# Nanobody variants against an HTH cro/C1-type domain-containing protein

Target, from Enterobacterales: MKRSHDTVIINHRLINRQGNTVIGKRLRLARVNVGLTQAELGRQAGIDEESAGARVSQYEKETHAPDFKLVCRFAAVLDVPEAYFYAVDDDLATLILQYHRYKKNNPNSTLLITPQ

Starting nanobody: EVQLVESGGGLVQPGGSLTLSCAASGSSISTYYMAWYRQAPGKKRELVAGILSNGITFYMDSVKGRFTISRDNAKNSVYLQMNSLRAEDTAVYYCAAEDVRGGGSGPFYWGQGTLVTVSS

Co-folded model of the target and the binder:
């Protein structure tokens, strides 16, 4: 049972038992994708320059959690929806990003999603 | 890192059909978001269709009902079946891949493109 912490079945549902958020993983990937350093992201998100890199590093390592207002500023800098940072499921996170990207480039179009 | 090679483009009459293929190498695409984009002369590259690792698909409005994206992870390949082709579908078609193991912000890879011309 020691490895069962990562996945637990309750009422025939899988529940992620890591306890950690995905904010750190999402933040690092989105930051690297746009080519920003931790200090640059922190500064653009309004963190004091002296602590910007250290605080973003702590958020990416998940030793500290950003509050929601700071997450929204990160989302604006990185051009992703804030919901992206909270989607534990990688497929849901991808869907959130694809919707965002599509609607930005196609505001009058319909995106058809077809489950398979 | 993944390399993408498109094939299957060509000249086709209006109302005709083509199947585009995209062969991937270097890494398995099983966890990748895969997409087809197109670019007509003088226009921006636009999303045509996309497919998530779990099989959910997306289509731009003008191609829904006519185009079908699919993937075959065993062959490390993605396909675009294009039916009822119109002159406005004329473009260079690009296969694209995004490593989404971290939720869709990994590197984005492009093929070199294959030309589709729809003309009488």
């Amino acid at each position: 049972m020691k490895r069962s912490h990562d996945t637990v079945i309750i009422n025939h549902r899988l529940i992620n038992r890591q306890g950690n958020t995905v904010i750190g993983k999402r933040l690092r990937l989105a930051r690297v994708n746009v080519g920003l350093t931790q200090a640059e992201l922190g500064r653009q998100a309004g963190i004091d320059e002296e602590s910007a890199g250290a605080r973003v590093s702590q958020y990416e390592k998940e030793t500290h959690a950003p509050d929601f207002k700071l997450v929204c500023r990160f989302a604006a800098v990185l051009d992703v929806p804030e919901a992206y940072f909270y989607a534990v499921d990688d497929d849901l996170a991808t869907l959130i990003l694809q919707y965002h990207r599509y609607k930005k480039n196609n505001p009058n179009s319909t995106l058809l999603i077809t489950p398979q | 890192e993944v390399q993408l090679v498109e094939s299957g483009g060509g000249l086709v009459q209006p109302g005709g059909s083509l199947t585009l293929s995209c062969a991937a190498s270097g890494s398995s695409i099983s966890t990748y978001y895969m997409a087809w984009y197109r670019q007509a002369p003088g226009k921006k590259r636009e999303l045509v269709a996309g497919i998530l690792s779990n099989g959910i698909t997306f289509y731009m409005d003008s191609v829904k009902g006519r185009f079908t994206i699919s993937r075959d992870n065993a062959k490390n390949s993605v396909y675009l079946q294009m039916n009822s082709l119109r002159a406005e579908d004329t473009a260079v078609y690009y296969c694209a891949a995004e490593d989404v193991r971290g939720g869709g912000s990994g590197p984005f890879y492009w093929g070199q493109g294959t030309l589709v011309t729809v003309s009488s």

The site spans target helices bearing Leu29, Tyr84, Asp91, Thr94 and Gln98, and a strand from Leu111 to Thr114. Structures and outcomes here are all computed, not measured.

Numbering is sequential along each chain, and residues are the binder's unless labelled as the target's. Each design modifies the working design, the best so far, and only improvements carry forward.

## Glutamine in place of Gly103, valine in place of Ser105

Q: Both original residues hydrogen-bond to target Tyr84, and Ser105 touches target Leu29. What do these mutations do to affinity?

A: Nothing meaningful; predicted affinity holds steady. Gln103 bonds to target Asp90 and Val105 meets target Leu29 and Asn33, perhaps offsetting the lost Tyr84 bonds and Glu98's lost polar contacts.

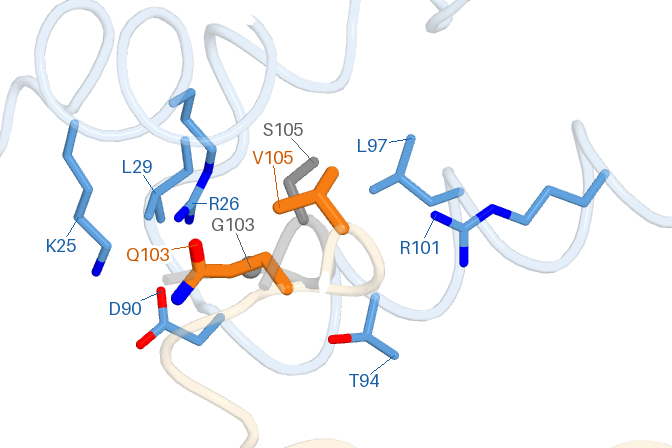
Gln103 and Ser105's replacement, valine (orange, originals gray), with target Arg26, Leu29 and Asp90 (blue). Dashes in these pictures mark polar contacts in a single prediction; the text counts only contacts that most of the models share.

## Asparagine in place of Leu52

Q: Leu52 rests against target Thr94. Does asparagine weaken the interaction?

A: Yes, it weakens the predicted interaction. No reliable pose emerges, but a polar amide may be a poor substitute for nonpolar packing.

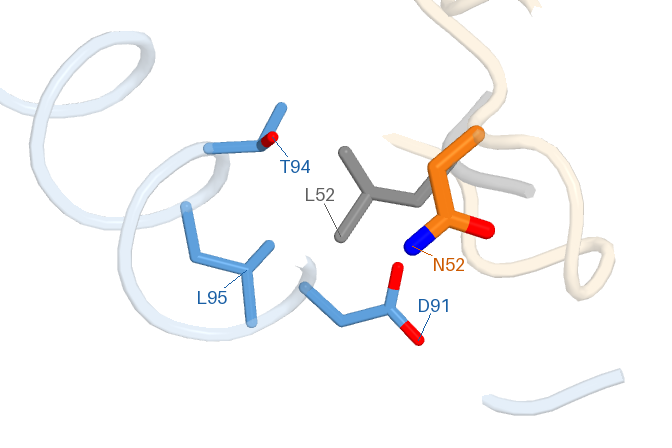
Asparagine replacing Leu52, with target Asp91, Thr94 and Leu95.

## Leucine in place of Thr57

Q: Thr57, in CDR2, pairs backbones with target Thr114. Is leucine expected to increase affinity?

A: Yes, an increase is expected, and leucine joins the working design. It keeps the backbone bond and lies against target Thr114, Pro115 and Gln116, probably burying more surface at the strand's end.

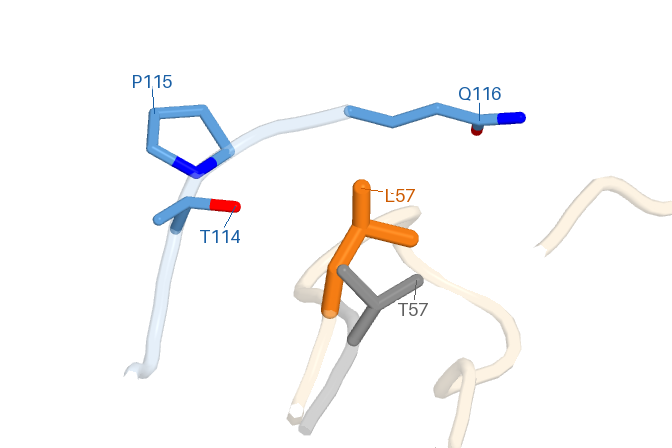
Leucine replacing Thr57, with target Thr114, Pro115 and Gln116.

## Threonine in place of Tyr33, glutamine in place of Gly103

Q: Tyr33, in CDR1, touches target Gln98, while Gly103's backbone bonds to target Tyr84. What does this pair do to affinity?

A: It sharply lowers predicted affinity. The pose is uncertain, and neither mutation can be blamed alone.

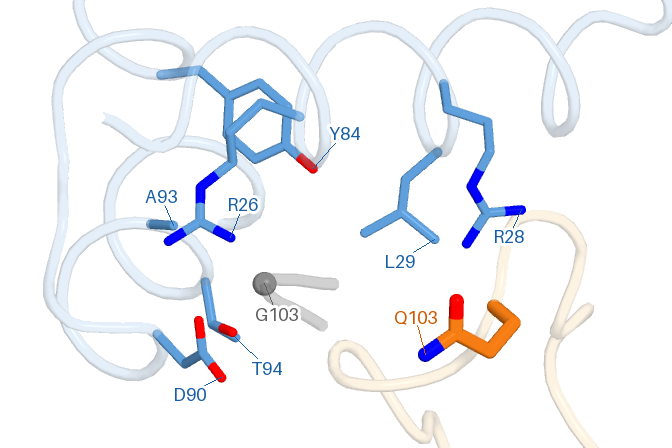
Glutamine replacing Gly103, overlaid on the earlier pose, with target Arg26, Tyr84 and Asp90.

## Tyrosine in place of Gly102

Q: Gly102, in CDR3, bonds through its backbone to target Arg26. Does tyrosine weaken the interaction?

A: No, the modelled interaction tightens, and tyrosine is kept. Its ring covers target Leu29, and Gly104's backbone gains a bond to target Thr94. These gains apparently outweigh losing the Arg26 bond and Glu98's links to target Gln98 and Arg101.

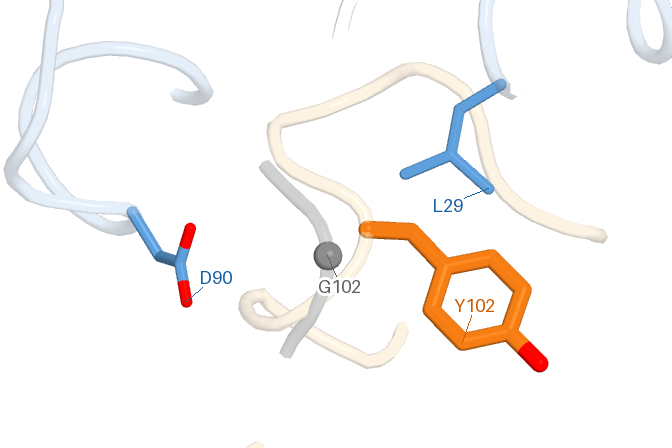
Tyrosine replacing Gly102, with target Leu29 and Asp90.

## Phenylalanine in place of Tyr102

Q: The binder's Tyr102 leans on target Leu29. Is phenylalanine expected to increase affinity?

A: No; no change is expected, so tyrosine stays. Phenylalanine makes the same contact, suggesting that the hydroxyl contributes little.

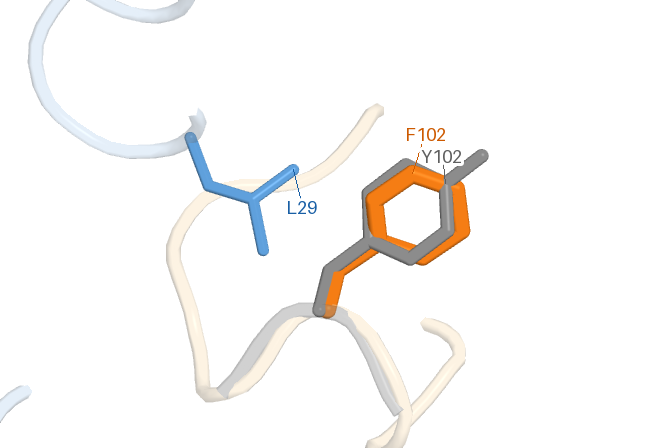
Phenylalanine replacing Tyr102, with target Leu29.

## Histidine in place of Ser53

Q: Ser53, in CDR2, hydrogen-bonds to target Asp91. What does histidine do to affinity?

A: It greatly lowers predicted affinity. No dependable pose results; the ring may be too bulky where a small hydroxyl meets the carboxylate.

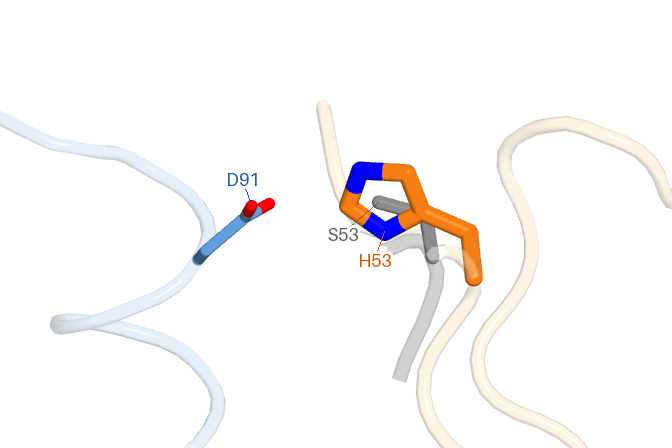
Histidine replacing Ser53, with target Asp91.

## Leucine in place of Ser105

Q: Ser105 touches target Leu29 and bonds to target Tyr84. Does leucine weaken the interaction?

A: No, the predicted interaction is essentially unaffected. Leucine nestles among target Leu29, Ala30, Asn33, Tyr84 and Leu97, but losses including the hydrogen bond and Tyr102's packing may cancel the benefit.

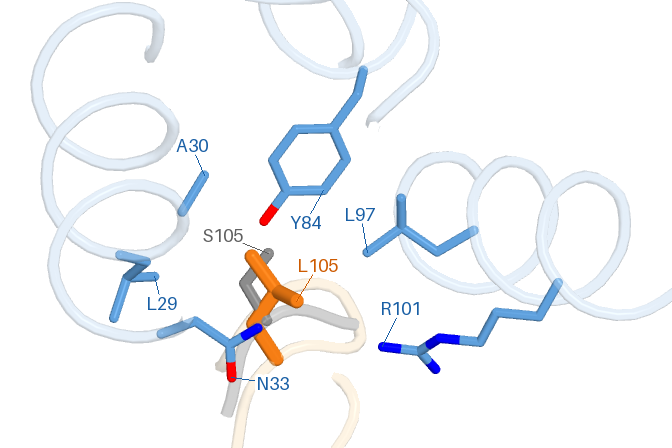
Leucine replacing Ser105, with target Leu29, Tyr84 and Leu97.

## Serine in place of Ile56

Q: Ile56 only grazes target Ile113 and Thr114. Is serine expected to increase affinity?

A: No; no change is expected. Serine just brushes target Gln116, so neither side chain seems to contribute much directly.

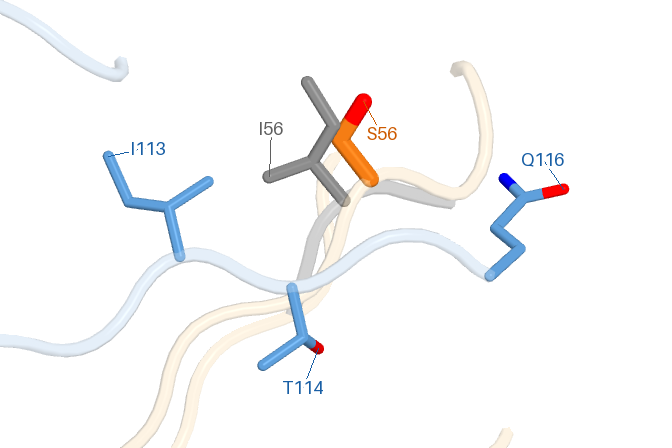
Serine replacing Ile56, with target Ile113, Thr114 and Gln116.

## Valine in place of Tyr33

Q: Tyr33 lies across target Thr94 and Gln98. What does valine do to affinity?

A: It lowers computed affinity substantially. Valine scarcely reaches either residue, and Leu52 also leaves target Thr94. In this setting, a regained salt bridge from Glu98 to target Arg101 seems insufficient compensation.

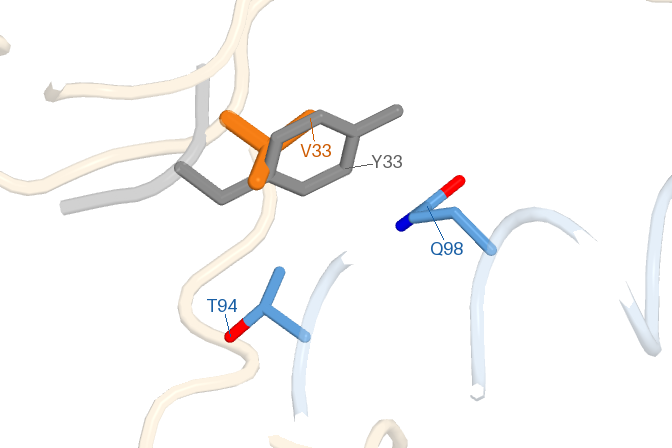
Valine replacing Tyr33, with target Thr94 and Gln98.

## Arginine in place of Tyr33

Q: Does exchanging that same ring on target Thr94 and Gln98 for arginine weaken the interaction?

A: Yes, the predicted weakening is large. Arginine retains only target Thr94, and Phe58 and Tyr59 each lose packing. A long, charged side chain may fit this helix face poorly.

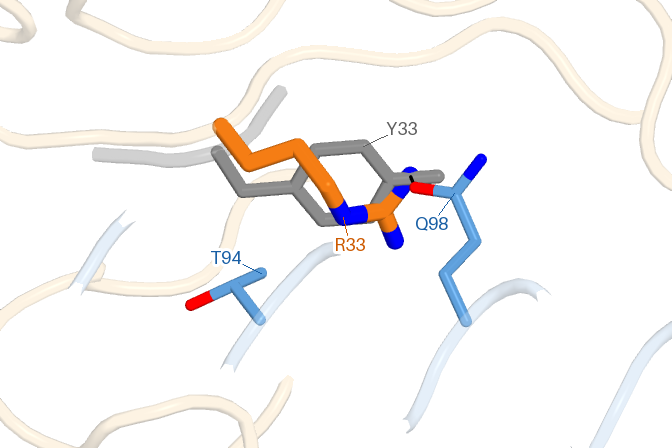
Arginine replacing Tyr33, with target Thr94 and Gln98.

## Leucine in place of Tyr33, tyrosine in place of Gly104

Q: Tyr33 contacts target Thr94 and Gln98, and Gly104's backbone bonds to target Thr94 and Arg101. Is this pair expected to increase affinity?

A: No; a large decrease is expected, with no trustworthy pose. Tyrosine might crowd the loop's close approach, but either mutation could be responsible.

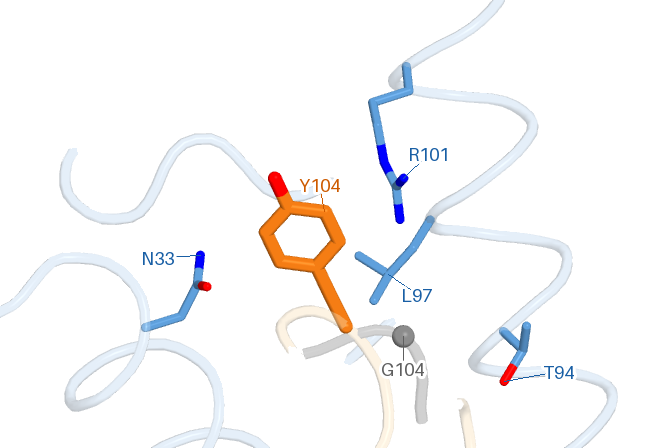
Tyrosine replacing Gly104, with target Thr94, Leu97 and Arg101.

## Threonine in place of Gly106

Q: Gly106 hardly reaches target Asn33. What does threonine do to affinity?

A: Predicted affinity falls steeply, and the pose is unresolved. Contacts do not explain this; CDR3 may need a backbone conformation that favors glycine.

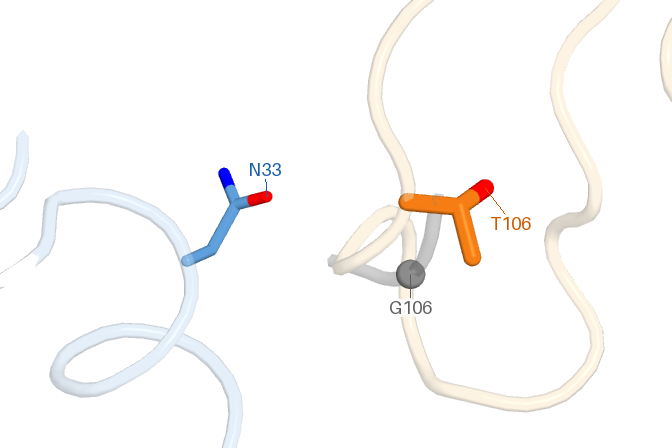
Threonine replacing Gly106, with target Asn33.

## Threonine in place of Tyr33, glutamine in place of Glu98

Q: Tyr33 sits on target Thr94 and Gln98, while Glu98 skims target Gln98 and Arg101. Does this pair weaken the interaction?

A: No, the predicted interaction tightens, and both mutations carry forward. Thr33 touches target Thr94, the new glutamine makes only glancing contacts, and Val100 settles against target Asp90 and Asp91. Threonine fares badly alongside Gln103, so context probably matters, and neither mutation earns the credit alone.

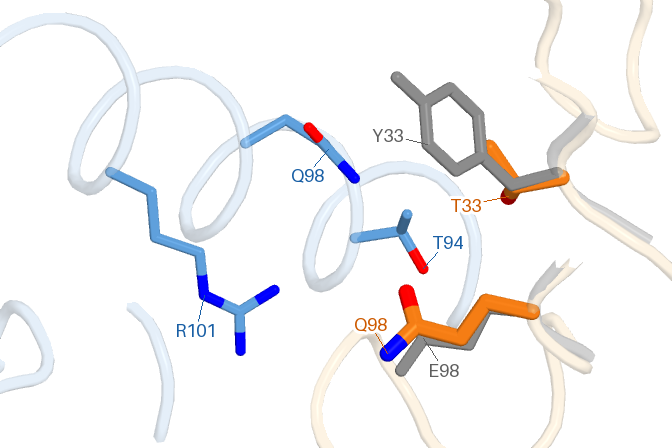
Threonine and glutamine replacing Tyr33 and Glu98, with target Thr94, Gln98 and Arg101.

## Glutamine in place of Ile56, glutamate in place of Arg101

Q: Ile56 brushes target Ile113 and Thr114, and the binder's Arg101 backbone bonds to target Lys25. Is this pair expected to increase affinity?

A: No; a large decrease is expected, without a reliable pose. Added negative charge might be unwelcome near target Asp90 and Asp91, though the two effects cannot be separated.

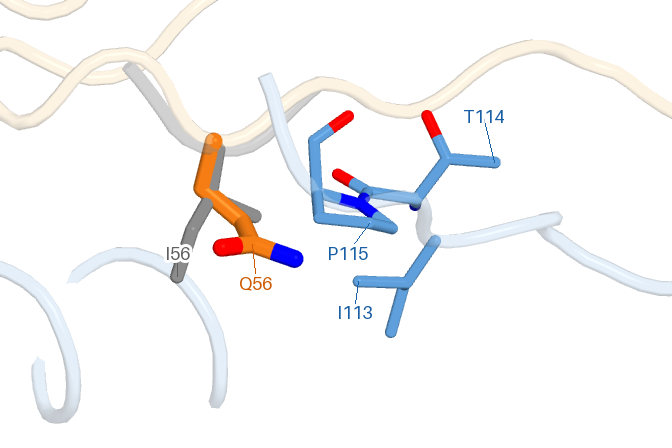
Glutamine replacing Ile56, overlaid on the earlier pose, with target Ile113, Thr114 and Pro115.

## Leucine in place of Phe58

Q: Phe58 bridges target Gln98 and Leu111. What does leucine do to affinity?

A: It greatly lowers modelled affinity. Leucine trades target Leu111 for Ile113, while Leu52 and Ser53 lose helix contacts. The broader ring probably fills the space between helix and strand better.

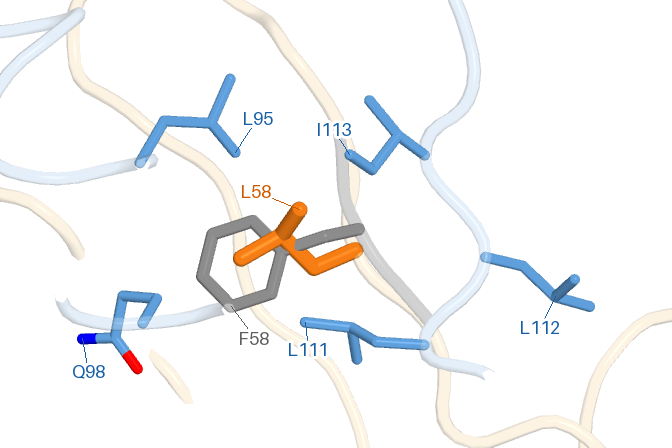
Leucine replacing Phe58, with target Gln98, Leu111 and Ile113.

## Serine in place of Asn54

Q: Asn54 rests on target Asp91. Does serine weaken the interaction?

A: Yes, severely, in the prediction. Serine hydrogen-bonds to that aspartate, but Ser53's backbone bond to it disappears and Leu47 leaves target Tyr102, suggesting a less favorable seating.

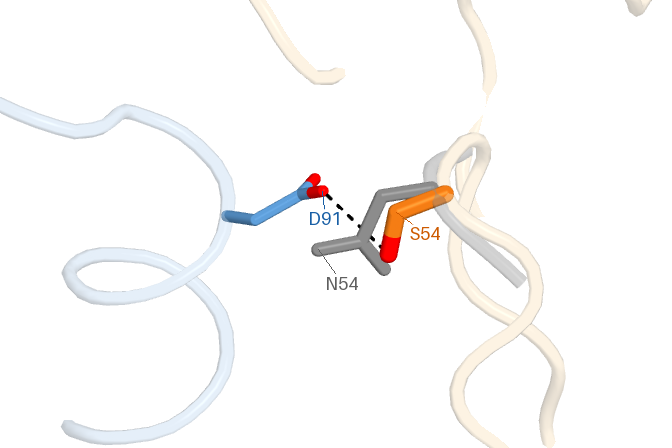
Serine replacing Asn54, with target Asp91.

## Asparagine in place of Val100

Q: Val100 presses against target Asp90 and Asp91. Is asparagine expected to increase affinity?

A: No; a decrease is expected. Asparagine bonds to target Asp91 and Thr94, but Ser53 and Gly103 lose backbone bonds to the target. The new polar contacts may come at the expense of established ones.

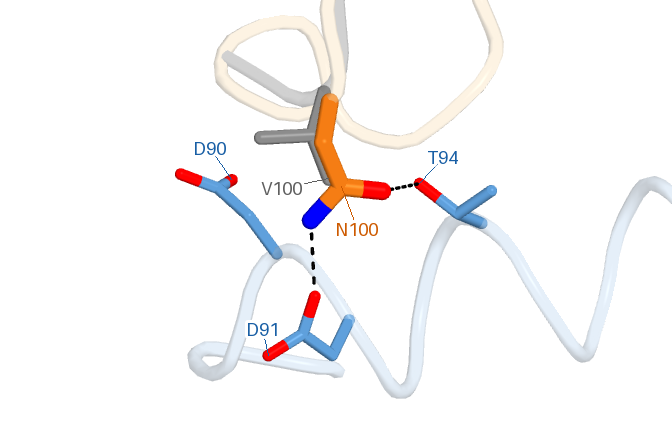
Asparagine replacing Val100, with target Asp90, Asp91 and Thr94.

## Tyrosine in place of both Gly55 and Phe58

Q: Gly55 grazes target Gln116, and Phe58 contacts target Gln98 and Leu111. What do two tyrosines do to affinity?

A: They sharply lower predicted affinity. Tyr55 lies against target Gln116, Tyr58 keeps the ring's contacts, and Asp61 loses packing with target Thr110. These modest changes do not explain the drop.

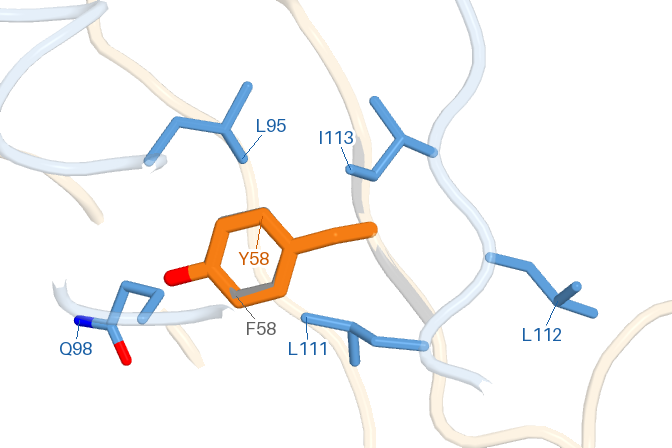
Tyrosine replacing Phe58, with target Leu95, Gln98 and Leu111.

## The best design

The best design has threonine in place of Tyr33, leucine in place of Thr57, glutamine in place of Glu98 and tyrosine in place of Gly102. It ranks far above the start, with a moderately confident predicted interface.

Its sequence: EVQLVESGGGLVQPGGSLTLSCAASGSSISTYTMAWYRQAPGKKRELVAGILSNGILFYMDSVKGRFTISRDNAKNSVYLQMNSLRAEDTAVYYCAAQDVRYGGSGPFYWGQGTLVTVSS

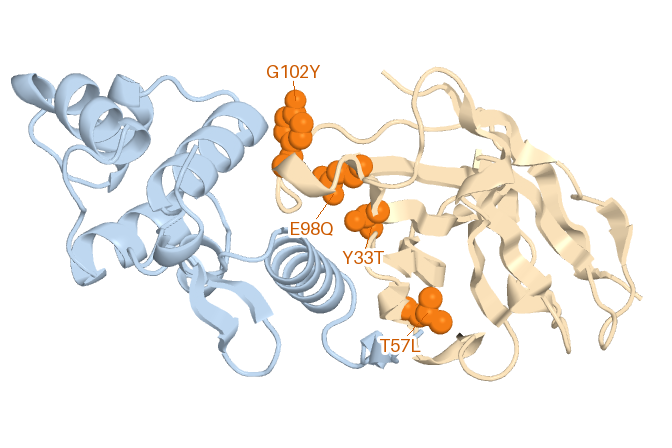
The final complex, with the target pale blue, the binder pale orange and mutated side chains as orange spheres.

## What this target wants

The predictions favor a CDR2 that engages both helix and strand: nonpolar Leu52, small Ser53 and the amide-bearing Asn54 around target Asp91, with aromatic Phe58 between target Gln98 and Leu111. Leu57, Tyr59 and Asp61 pair backbones with target Thr114, Leu112 and Thr110. Leucine outranks threonine at 57, although its extra packing is absent from the final model.

In CDR3, they favor nonpolar Val100, an aromatic ring at 102 against target Leu29, and glycine at 106 and possibly 104. Position 105 tolerates leucine, and 56 tolerates serine. Threonine at 33 is supported only together with glutamine at 98.

They disfavor valine or arginine as lone changes at 33, histidine at 53, serine at 54, leucine at 58, and asparagine at 52 or 100. Added contacts appear to help little when they displace ones that already seat the binder.